# Reshaping a nanobody against S-adenosylmethionine decarboxylase

The target is a bacterial S-adenosylmethionine decarboxylase proenzyme, the precursor of an enzyme in polyamine synthesis. The site is a helical stretch and its neighboring loops, where small and hydrophobic side chains mix with acidic ones.

Target sequence: MDTRGRHLLVEYHGCAEGLLDDLAAVEALMNRAAVAANTTVVASVFHPFQPQGVSGVVVIEESHLSIHTWPEYGYAAVDFYTCGQGIPEEAHAVLREGLGAERAEVMTIDRGLALRGRGCRVRAHVAEGSDGTVSYREPAPSESAPRPAARGEAAP

Starting nanobody: DVQLVESGGGLVNPGGSLRLSCAASGRTSSILWMGWFRQAPGKEREFVVAISKYNVTIDAVSLEGRFTISRDNAKNTVYLQINSLRPEDTAVYYCASRLRGTRSGSFDVEDFDYWGQGTLVTVSS

Co-folded model of the target and the binder:
């Protein structure tokens, strides 16, 4: 396989302050997220900050996952970067549930060298809450279908 | 000022199952993690599994998922379900609690504040 990968940037909101400041819990959830994403953990480092907050990285054979928490705002900034057979959406599912996030904002990005046209680009930007709100989603490419004039092609 | 009382230990056959209980009393609102350690004869006390106030669980990788922790918040009790018991699981099992404010990322004996008296599990053939 080439340099292609998928990268999710996620903003988690409404998380419990005590959970986001718990170094052991954050580390456990991030490692579980890596496993759920069908990736292989190589190493990890997690660091507690004063007066509060945790930052950490899980190195996987398929790239990495990272987190930084702001317990005082119930907020965590996370990224899941995988290549190959990794499924970063499964890591997101684990973290959203495990952190107890009331809502999340997910940006999905393609990464890698593009030998035939497309390189790094944003595929979607979705707000997830009770019902979720889509801010952007790349439309499916036209194939053997009729020209678009036959359909309203309003985004998303 | 946290008391932990284990129960449920005993003699079981290989391949069997056992459920241990640990009831917490006292300043239970201060508890962030509750968990289980074990000490086999001639061995050091080793970590088995723990569960946090927020239902995050951690287990020792070497135990391959045969040990499951759960909790009942109404009773301030955690349970250890041990399945597919083997003779090497024979040990004294200790309940332990870790209070909020601990910034450790590890689950060593030194990272836990209060301990129960232990309950003996014997696996025979």
């Amino acid at each position: 396989m080439d340099t292609r990968g998928r990268h999710l940037l996620v903003e988690y909101h409404g998380c419990a302050e005590g959970l986001l400041d718990d170094l052991a819990a954050v580390e456990a959830l991030m490692n579980r997220a890596a496993v759920a994403a069908n990736t292989t953990v190589v190493a990890s480092v997690f660091h507690p900050f004063q007066p509060q907050g945790v930052s950490g990285v899980v190195v996987i054979e398929e790239s990495h996952l990272s987190i930084h928490t702001w317990p005082e705002y119930g907020y965590a900034a996370v990224d899941f970067y995988t290549c190959g057979q990794g499924i970063p959406e499964e890591a997101h599912a684990v973290l959203r549930e495990g952190l107890g996030a009331e809502r999340a904002e997910v940006m999905t990005i393609d990464r890698g060298l593009a030998l035939r046209g497309r390189g790094c680009r944003v595929r979607a930007h979705v707000a997830e809450g009770s019902d979720g709100t889509v801010s952007y989603r790349e439309p499916a490419p036209s194939e053997s279908a009729p020209r678009p004039a036959a359909r309203g092609e309003a985004a998303p | 000022d946290v008391q932990l009382v284990e129960s449920g230990g005993g003699l079981v056959n290989p391949g069997g199952s056992l459920r241990l209980s640990c009831a917490a009393s006292g300043r239970t609102s201060s508890i962030l993690w509750m968990g289980w350690f074990r000490q086999a004869p001639g061995k050091e006390r080793e970590f088995v599994v723990a569960i946090s106030k927020y239902n995050v669980t951690i287990d020792a990788v070497s135990l391959e998922g045969r040990f499951t922790i759960s909790r009942d918040n109404a009773k301030n009790t955690v349970y250890l379900q041990i399945n597919s018991l083997r003779p090497e699981d024979t040990a004294v099992y200790y309940c332990a609690s870790r209070l909020r404010g601990t910034r450790s990322g590890s689950f060593d004996v030194e990272d836990f504040d209060y301990w129960g008296q232990g309950t003996l599990v014997t696996v025979s053939s």

The structures and binding changes described here are a model's predictions, not laboratory observations. Numbering is sequential along each chain rather than by an antibody scheme. Each trial modifies the reference, the best design so far, and is compared with it.

## 1. What happens when Tyr54Gln and Gly105Ala are made together?

The pair is predicted to be strongly deleterious. In the reference, Tyr54 of CDR2 rests on the target's Ala16, Gly18 and Leu19, while Gly105 of CDR3 grazes its Leu23, Ala24 and Glu27. The variant cannot be placed reliably. Losing the aromatic ring is a plausible cause, but the swaps are not tested separately.

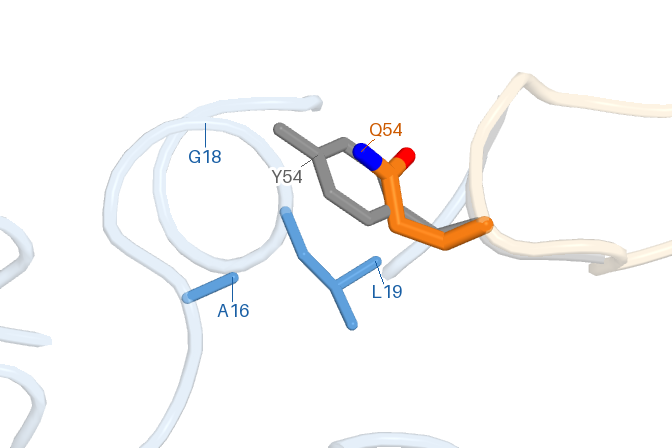
Tyr54Gln overlaid on the earlier pose by Ala16, Gly18 and Leu19, with the old side chain gray, the new one orange and target residues blue. Each close-up shows one of several predicted models, with close polar atoms joined by dashes; the description keeps to bonds found in a majority of the models.

## 2. How does Thr57Glu fare in CDR2?

It is predicted to be highly deleterious. Thr57 hydrogen-bonds through its backbone to the target's Arg32, whereas Glu57 keeps no lasting contact. A nearby opposite charge does not guarantee a salt bridge.

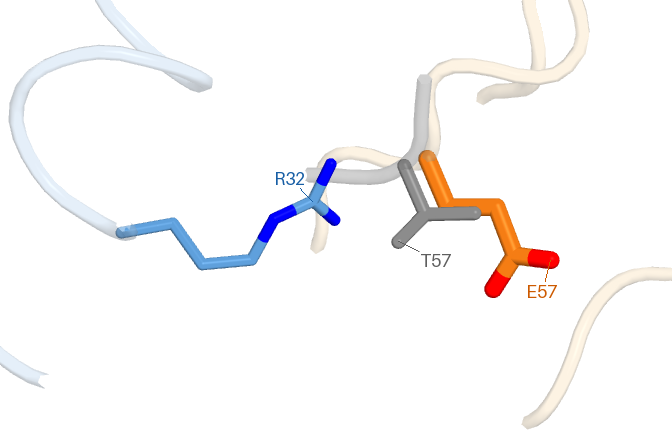
Thr57Glu beside the target's Arg32.

## 3. What comes of combining Tyr54Trp with Gly105Ile?

The combination is predicted to be beneficial and becomes the reference. Trp54 gives up the target's Ala16 but keeps Gly18 and Leu19, reaches Asp22 and Ala25, and hydrogen-bonds to the Glu17 backbone. Ile105 settles against the target's Leu23 and Glu27, which glycine only skimmed.

Elsewhere, the binder's Thr102 gains packing and hydrogen bonds with Asp22, while its Arg103 loses a bond to the target's Gly53 backbone. Both larger side chains plausibly bury more surface, though this trial cannot divide the credit.

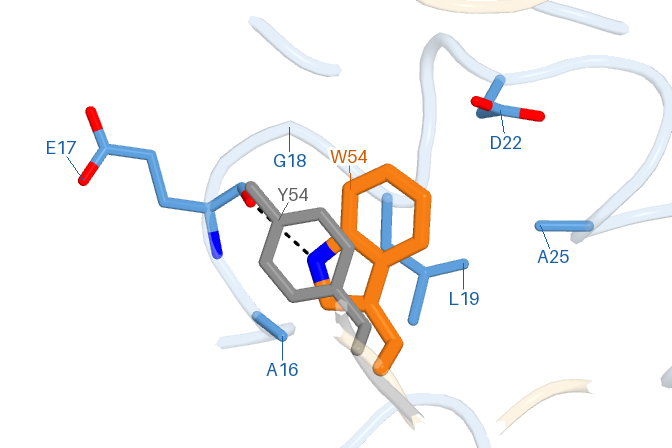
Tyr54Trp among the target's Ala16, Glu17, Gly18, Leu19, Asp22 and Ala25.

## 4. What does Val56Ala do?

This swap is predicted to be severely deleterious. Val56 in CDR2 sits against Ala25 and Leu29 on the target helix, and with alanine no dependable pose emerges. Valine's branched side chain probably fills a hydrophobic space that a methyl group cannot.

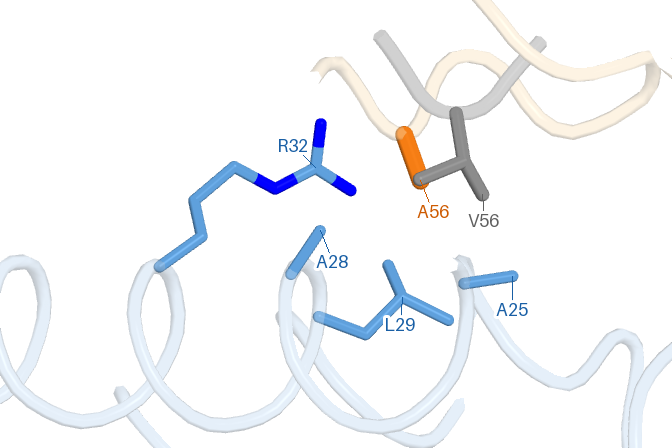
Val56Ala near the target's Ala25, Ala28, Leu29 and Arg32.

## 5. How does the design respond to Trp33Thr in CDR1?

A large deleterious effect is predicted. Trp33 lies across the target's Asp22, Ala24 and Ala25 and hydrogen-bonds to Asp22. With threonine, the binder's position becomes uncertain. Threonine can also donate a hydrogen bond, but likely lacks the reach and breadth needed here.

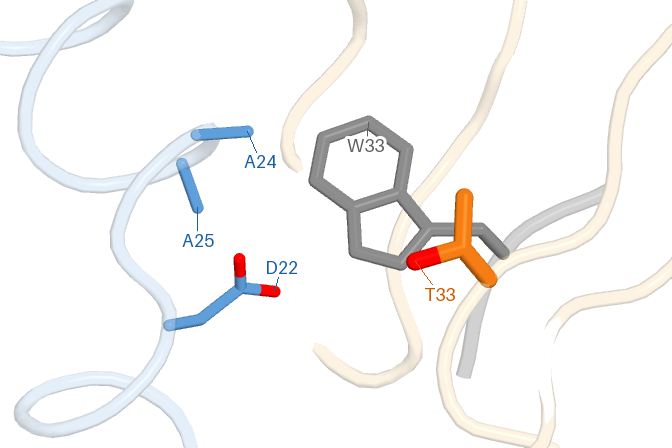
Trp33Thr by the target's Asp22, Ala24 and Ala25.

## 6. What about Trp54Tyr together with Ile105Val?

Together they are predicted to be strongly deleterious. Val105 still meets the target's Leu23 and Glu27. Tyr54 returns to the patch around Ala16, losing the Glu17 bond and the reach to Asp22 and Ala25. The binder's Thr102 also loses contacts with Asp22. Suspicion falls on position 54, although valine may contribute.

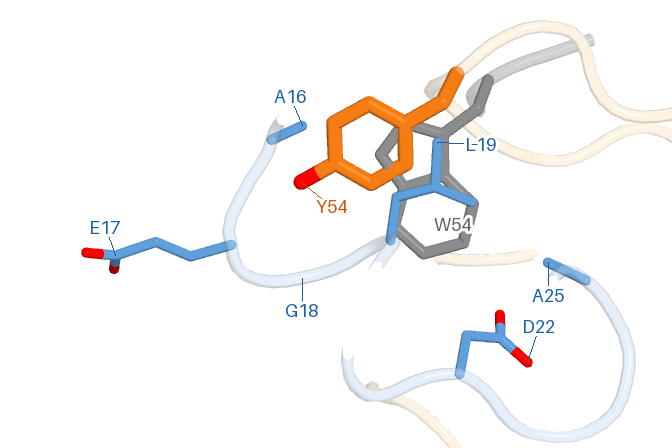
Trp54Tyr with the target's Ala16 through Leu19, Asp22 and Ala25.

## 7. And Trp33Leu paired with Ile105Ala?

The prediction is a sharply deleterious change. No trustworthy pose remains to compare with Trp33 on the target's Asp22 and helix alanines, or Ile105 on its Leu23 and Glu27. Leucine cannot donate the indole's hydrogen bond, and alanine offers little to pack with, so either swap could be responsible.

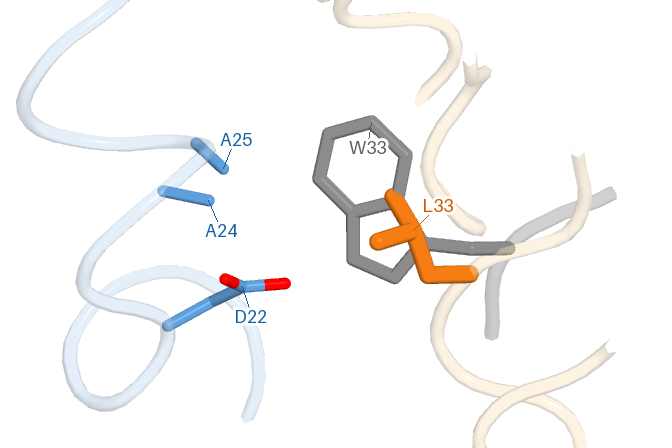
Trp33Leu next to the target's Asp22, Ala24 and Ala25.

## 8. What is the effect of Gly101Trp in CDR3?

It is predicted to be deleterious. Gly101 only brushes the target's Asp22, while Trp101 presses on Gly18, Asp21 and Asp22 and hydrogen-bonds to the Gly18 backbone. These added contacts do not explain the decline. Perhaps the bulky ring strains the loop or shields acidic groups from water.

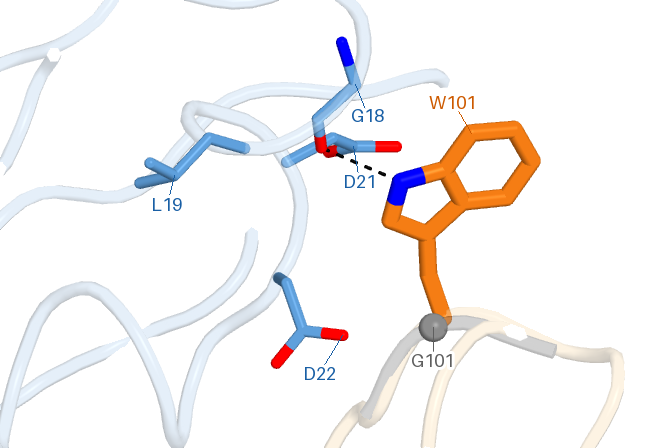
Gly101Trp by the target's Gly18, Leu19, Asp21 and Asp22.

## 9. Where do Ile58Leu and Ser104Ile lead?

The two are predicted to be deleterious in combination. Ile58 in CDR2 nestles against the target's Ala24 and Ala28, but leucine, branched differently, only skims Ala28. In CDR3, Ile104 remains as marginal to the target's Leu23 and Ala24 as serine is.

The binder's Arg103 gains contacts with the target's Asp21, Pro51 and Gly53, while Thr102 loses hydrogen bonds to Asp22 and Leu23. The trade appears unfavorable, but neither swap can be singled out.

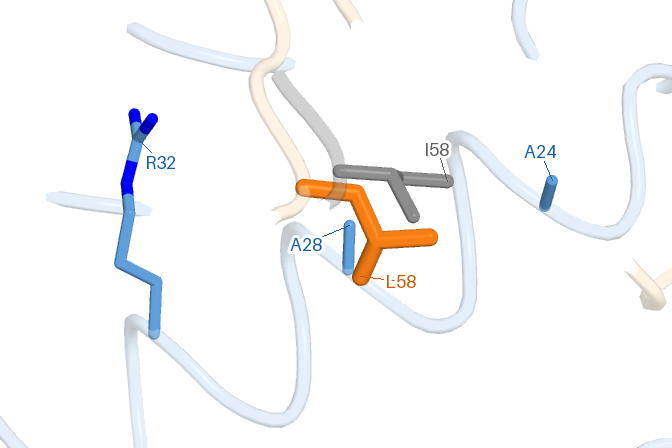
Ile58Leu near the target's Ala24, Ala28 and Arg32.

## 10. How does Arg103Gly play out?

A deleterious result is predicted. Arg103 in CDR3 forms a salt bridge with the target's Asp21, hydrogen-bonds to the Asp21 and Phe49 backbones, and leans on Pro48. Glycine retains only faint contact with Leu23 and Pro48, and neighboring Thr102 loses bonds to Asp22. The long, positive side chain seems both to match the acidic site and to steady the loop.

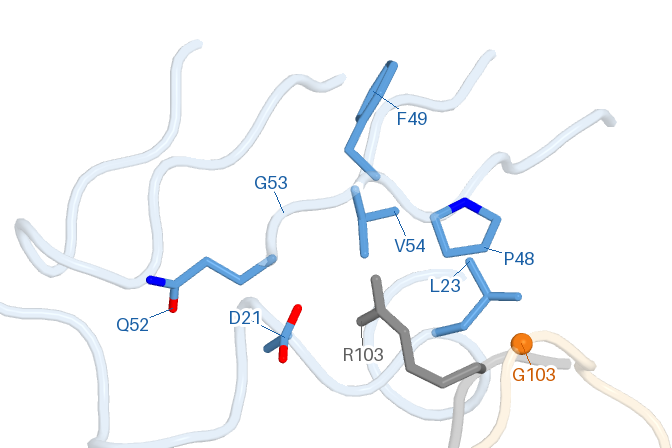
Arg103Gly with the target's Asp21, Leu23, Pro48, Phe49, Gln52, Gly53 and Val54.

## 11. What does Trp54Tyr do on its own?

Alone, it is predicted to be strongly deleterious. Tyrosine lies on the target's Ala16 and Leu19, without tryptophan's Glu17 bond or its packing on Gly18, Asp22 and Ala25. The binder's Thr102 again loses contacts, here with Asp22 and Leu23. Because Ile105 stays in place, this trial isolates the value of Trp54, whose larger ring may also help seat CDR3.

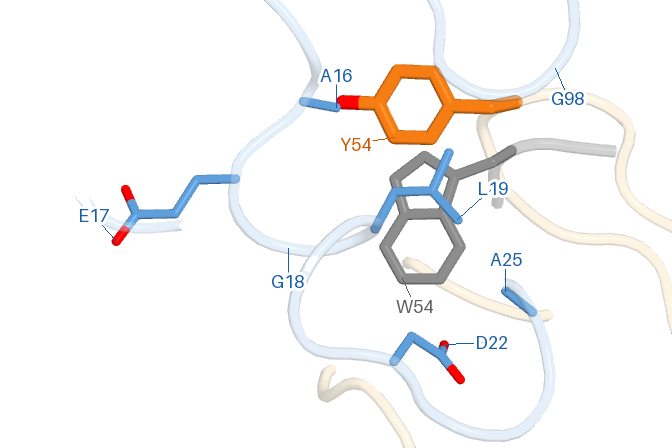
Trp54Tyr among the target's Ala16 through Leu19, Asp22, Ala25 and Gly98.

## 12. What follows from Ile58Glu?

The swap is predicted to be highly deleterious. Isoleucine's packing on the target's Ala24 and Ala28 gives way to an unresolved pose. Those alanines offer a carboxylate no partner, so burying it would probably be costly.

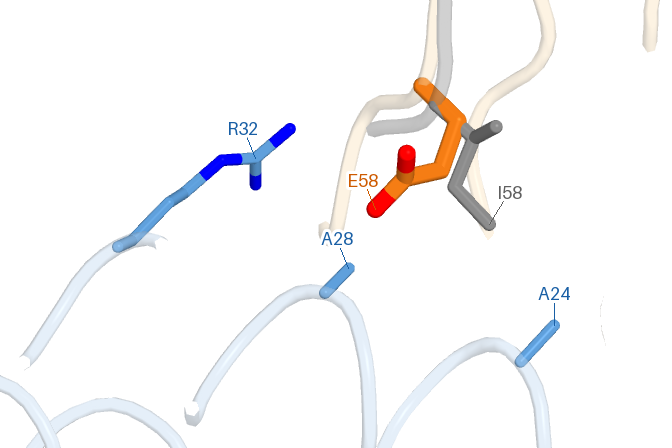
Ile58Glu overlaid on the earlier pose by the target's Ala24, Ala28 and Arg32.

## 13. How does the shorter acid, Ile58Asp, compare with the reference?

It too is predicted to be severely deleterious, with no reliable placement on the target. Taken with the leucine variant, the acids suggest that this alanine surface favors nonpolar character and possibly isoleucine's particular shape.

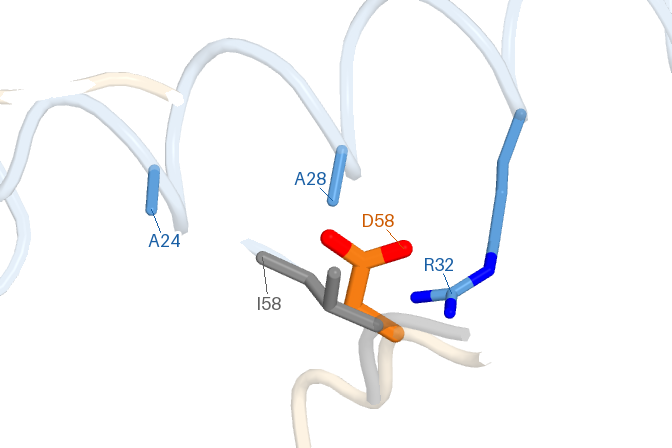
Ile58Asp by the target's Ala24, Ala28 and Arg32.

## 14. What results from Thr57Gln with Ser104Pro?

This pairing is predicted to be strongly deleterious. Thr57 now only grazes the target's Ala28 and Arg32, and Gln57 restores a backbone hydrogen bond to Arg32. Pro104 skims the target's Leu23 and loses serine's light touch on Ala24.

Meanwhile, the binder's Thr102 loses backbone bonds to Asp22 and Leu23, and Arg103 loses its bond to the Asp21 backbone. Proline may distort CDR3, though glutamine could share the blame.

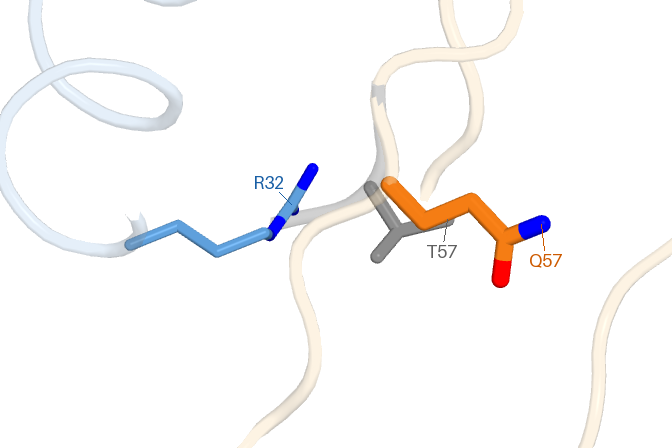
Thr57Gln beside the target's Arg32.

## 15. What difference does Gly101Ala make?

It is predicted to be beneficial, and the variant becomes the reference. Alanine turns glycine's glancing contact with the target's Asp22 into real packing, although the binder's Ile58 stops packing on Ala28. A methyl group may fill a small gap and stiffen the loop without the burden of tryptophan's bulk.

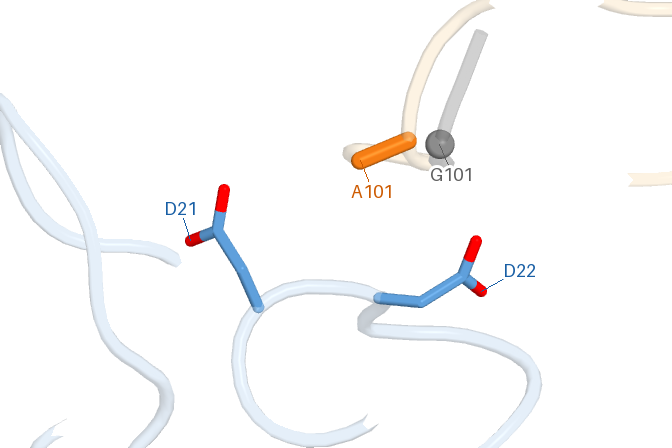
Gly101Ala by the target's Asp21 and Asp22.

## 16. How does Arg100Lys fare in CDR3?

The swap is predicted to be neutral, so the reference stays. Neither side chain contacts the target consistently, and both are positive, which likely explains the indifference.

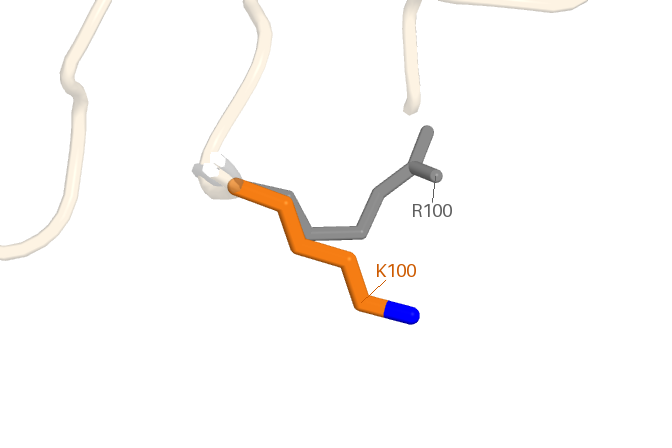
Arg100Lys, with no target residue close enough to draw.

## Which design comes out best?

The design from trial 15 carries Tyr54Trp, Gly101Ala and Gly105Ile. It is predicted to bind far better than the starting nanobody, with a confidently modelled interface.

Final sequence: DVQLVESGGGLVNPGGSLRLSCAASGRTSSILWMGWFRQAPGKEREFVVAISKWNVTIDAVSLEGRFTISRDNAKNTVYLQINSLRPEDTAVYYCASRLRATRSISFDVEDFDYWGQGTLVTVSS

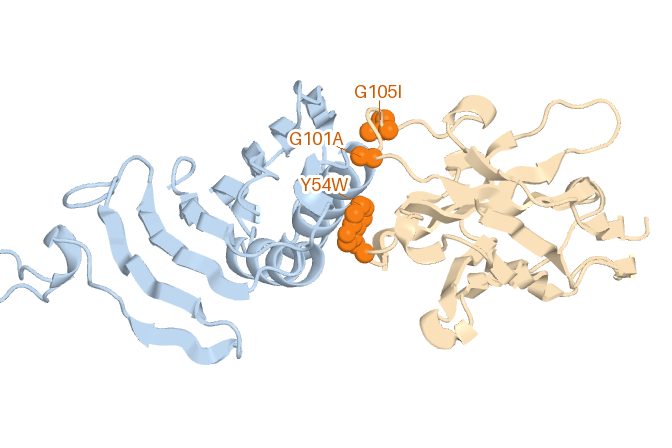
The final complex, with the target pale blue, the binder pale orange and side chains that differ from the start as orange spheres.

## What does this target want from a binder?

The predictions favor a binder that surrounds the target's Asp22 and covers the adjoining helix. Tryptophans at binder positions 33 and 54 supply broad rings that also donate hydrogen bonds. Branched hydrophobic side chains suit the helix: Val56 on Ala25 and Leu29, and Ile105 on Leu23 and Glu27, though Ile105's own contribution is not isolated. Phe107 adds cover over the target's Ala24, and isoleucine remains preferred at binder position 58.

In CDR3, the predictions favor a small Ala101, a Thr102 positioned to hydrogen-bond along the target's Asp22 to Ala24, and a positive Arg103 facing its Asp21. They disfavor smaller side chains at binder positions 33, 54, 56 and 103, acids at 57 or 58, a bulky ring at 101, and changes that loosen Thr102's hold.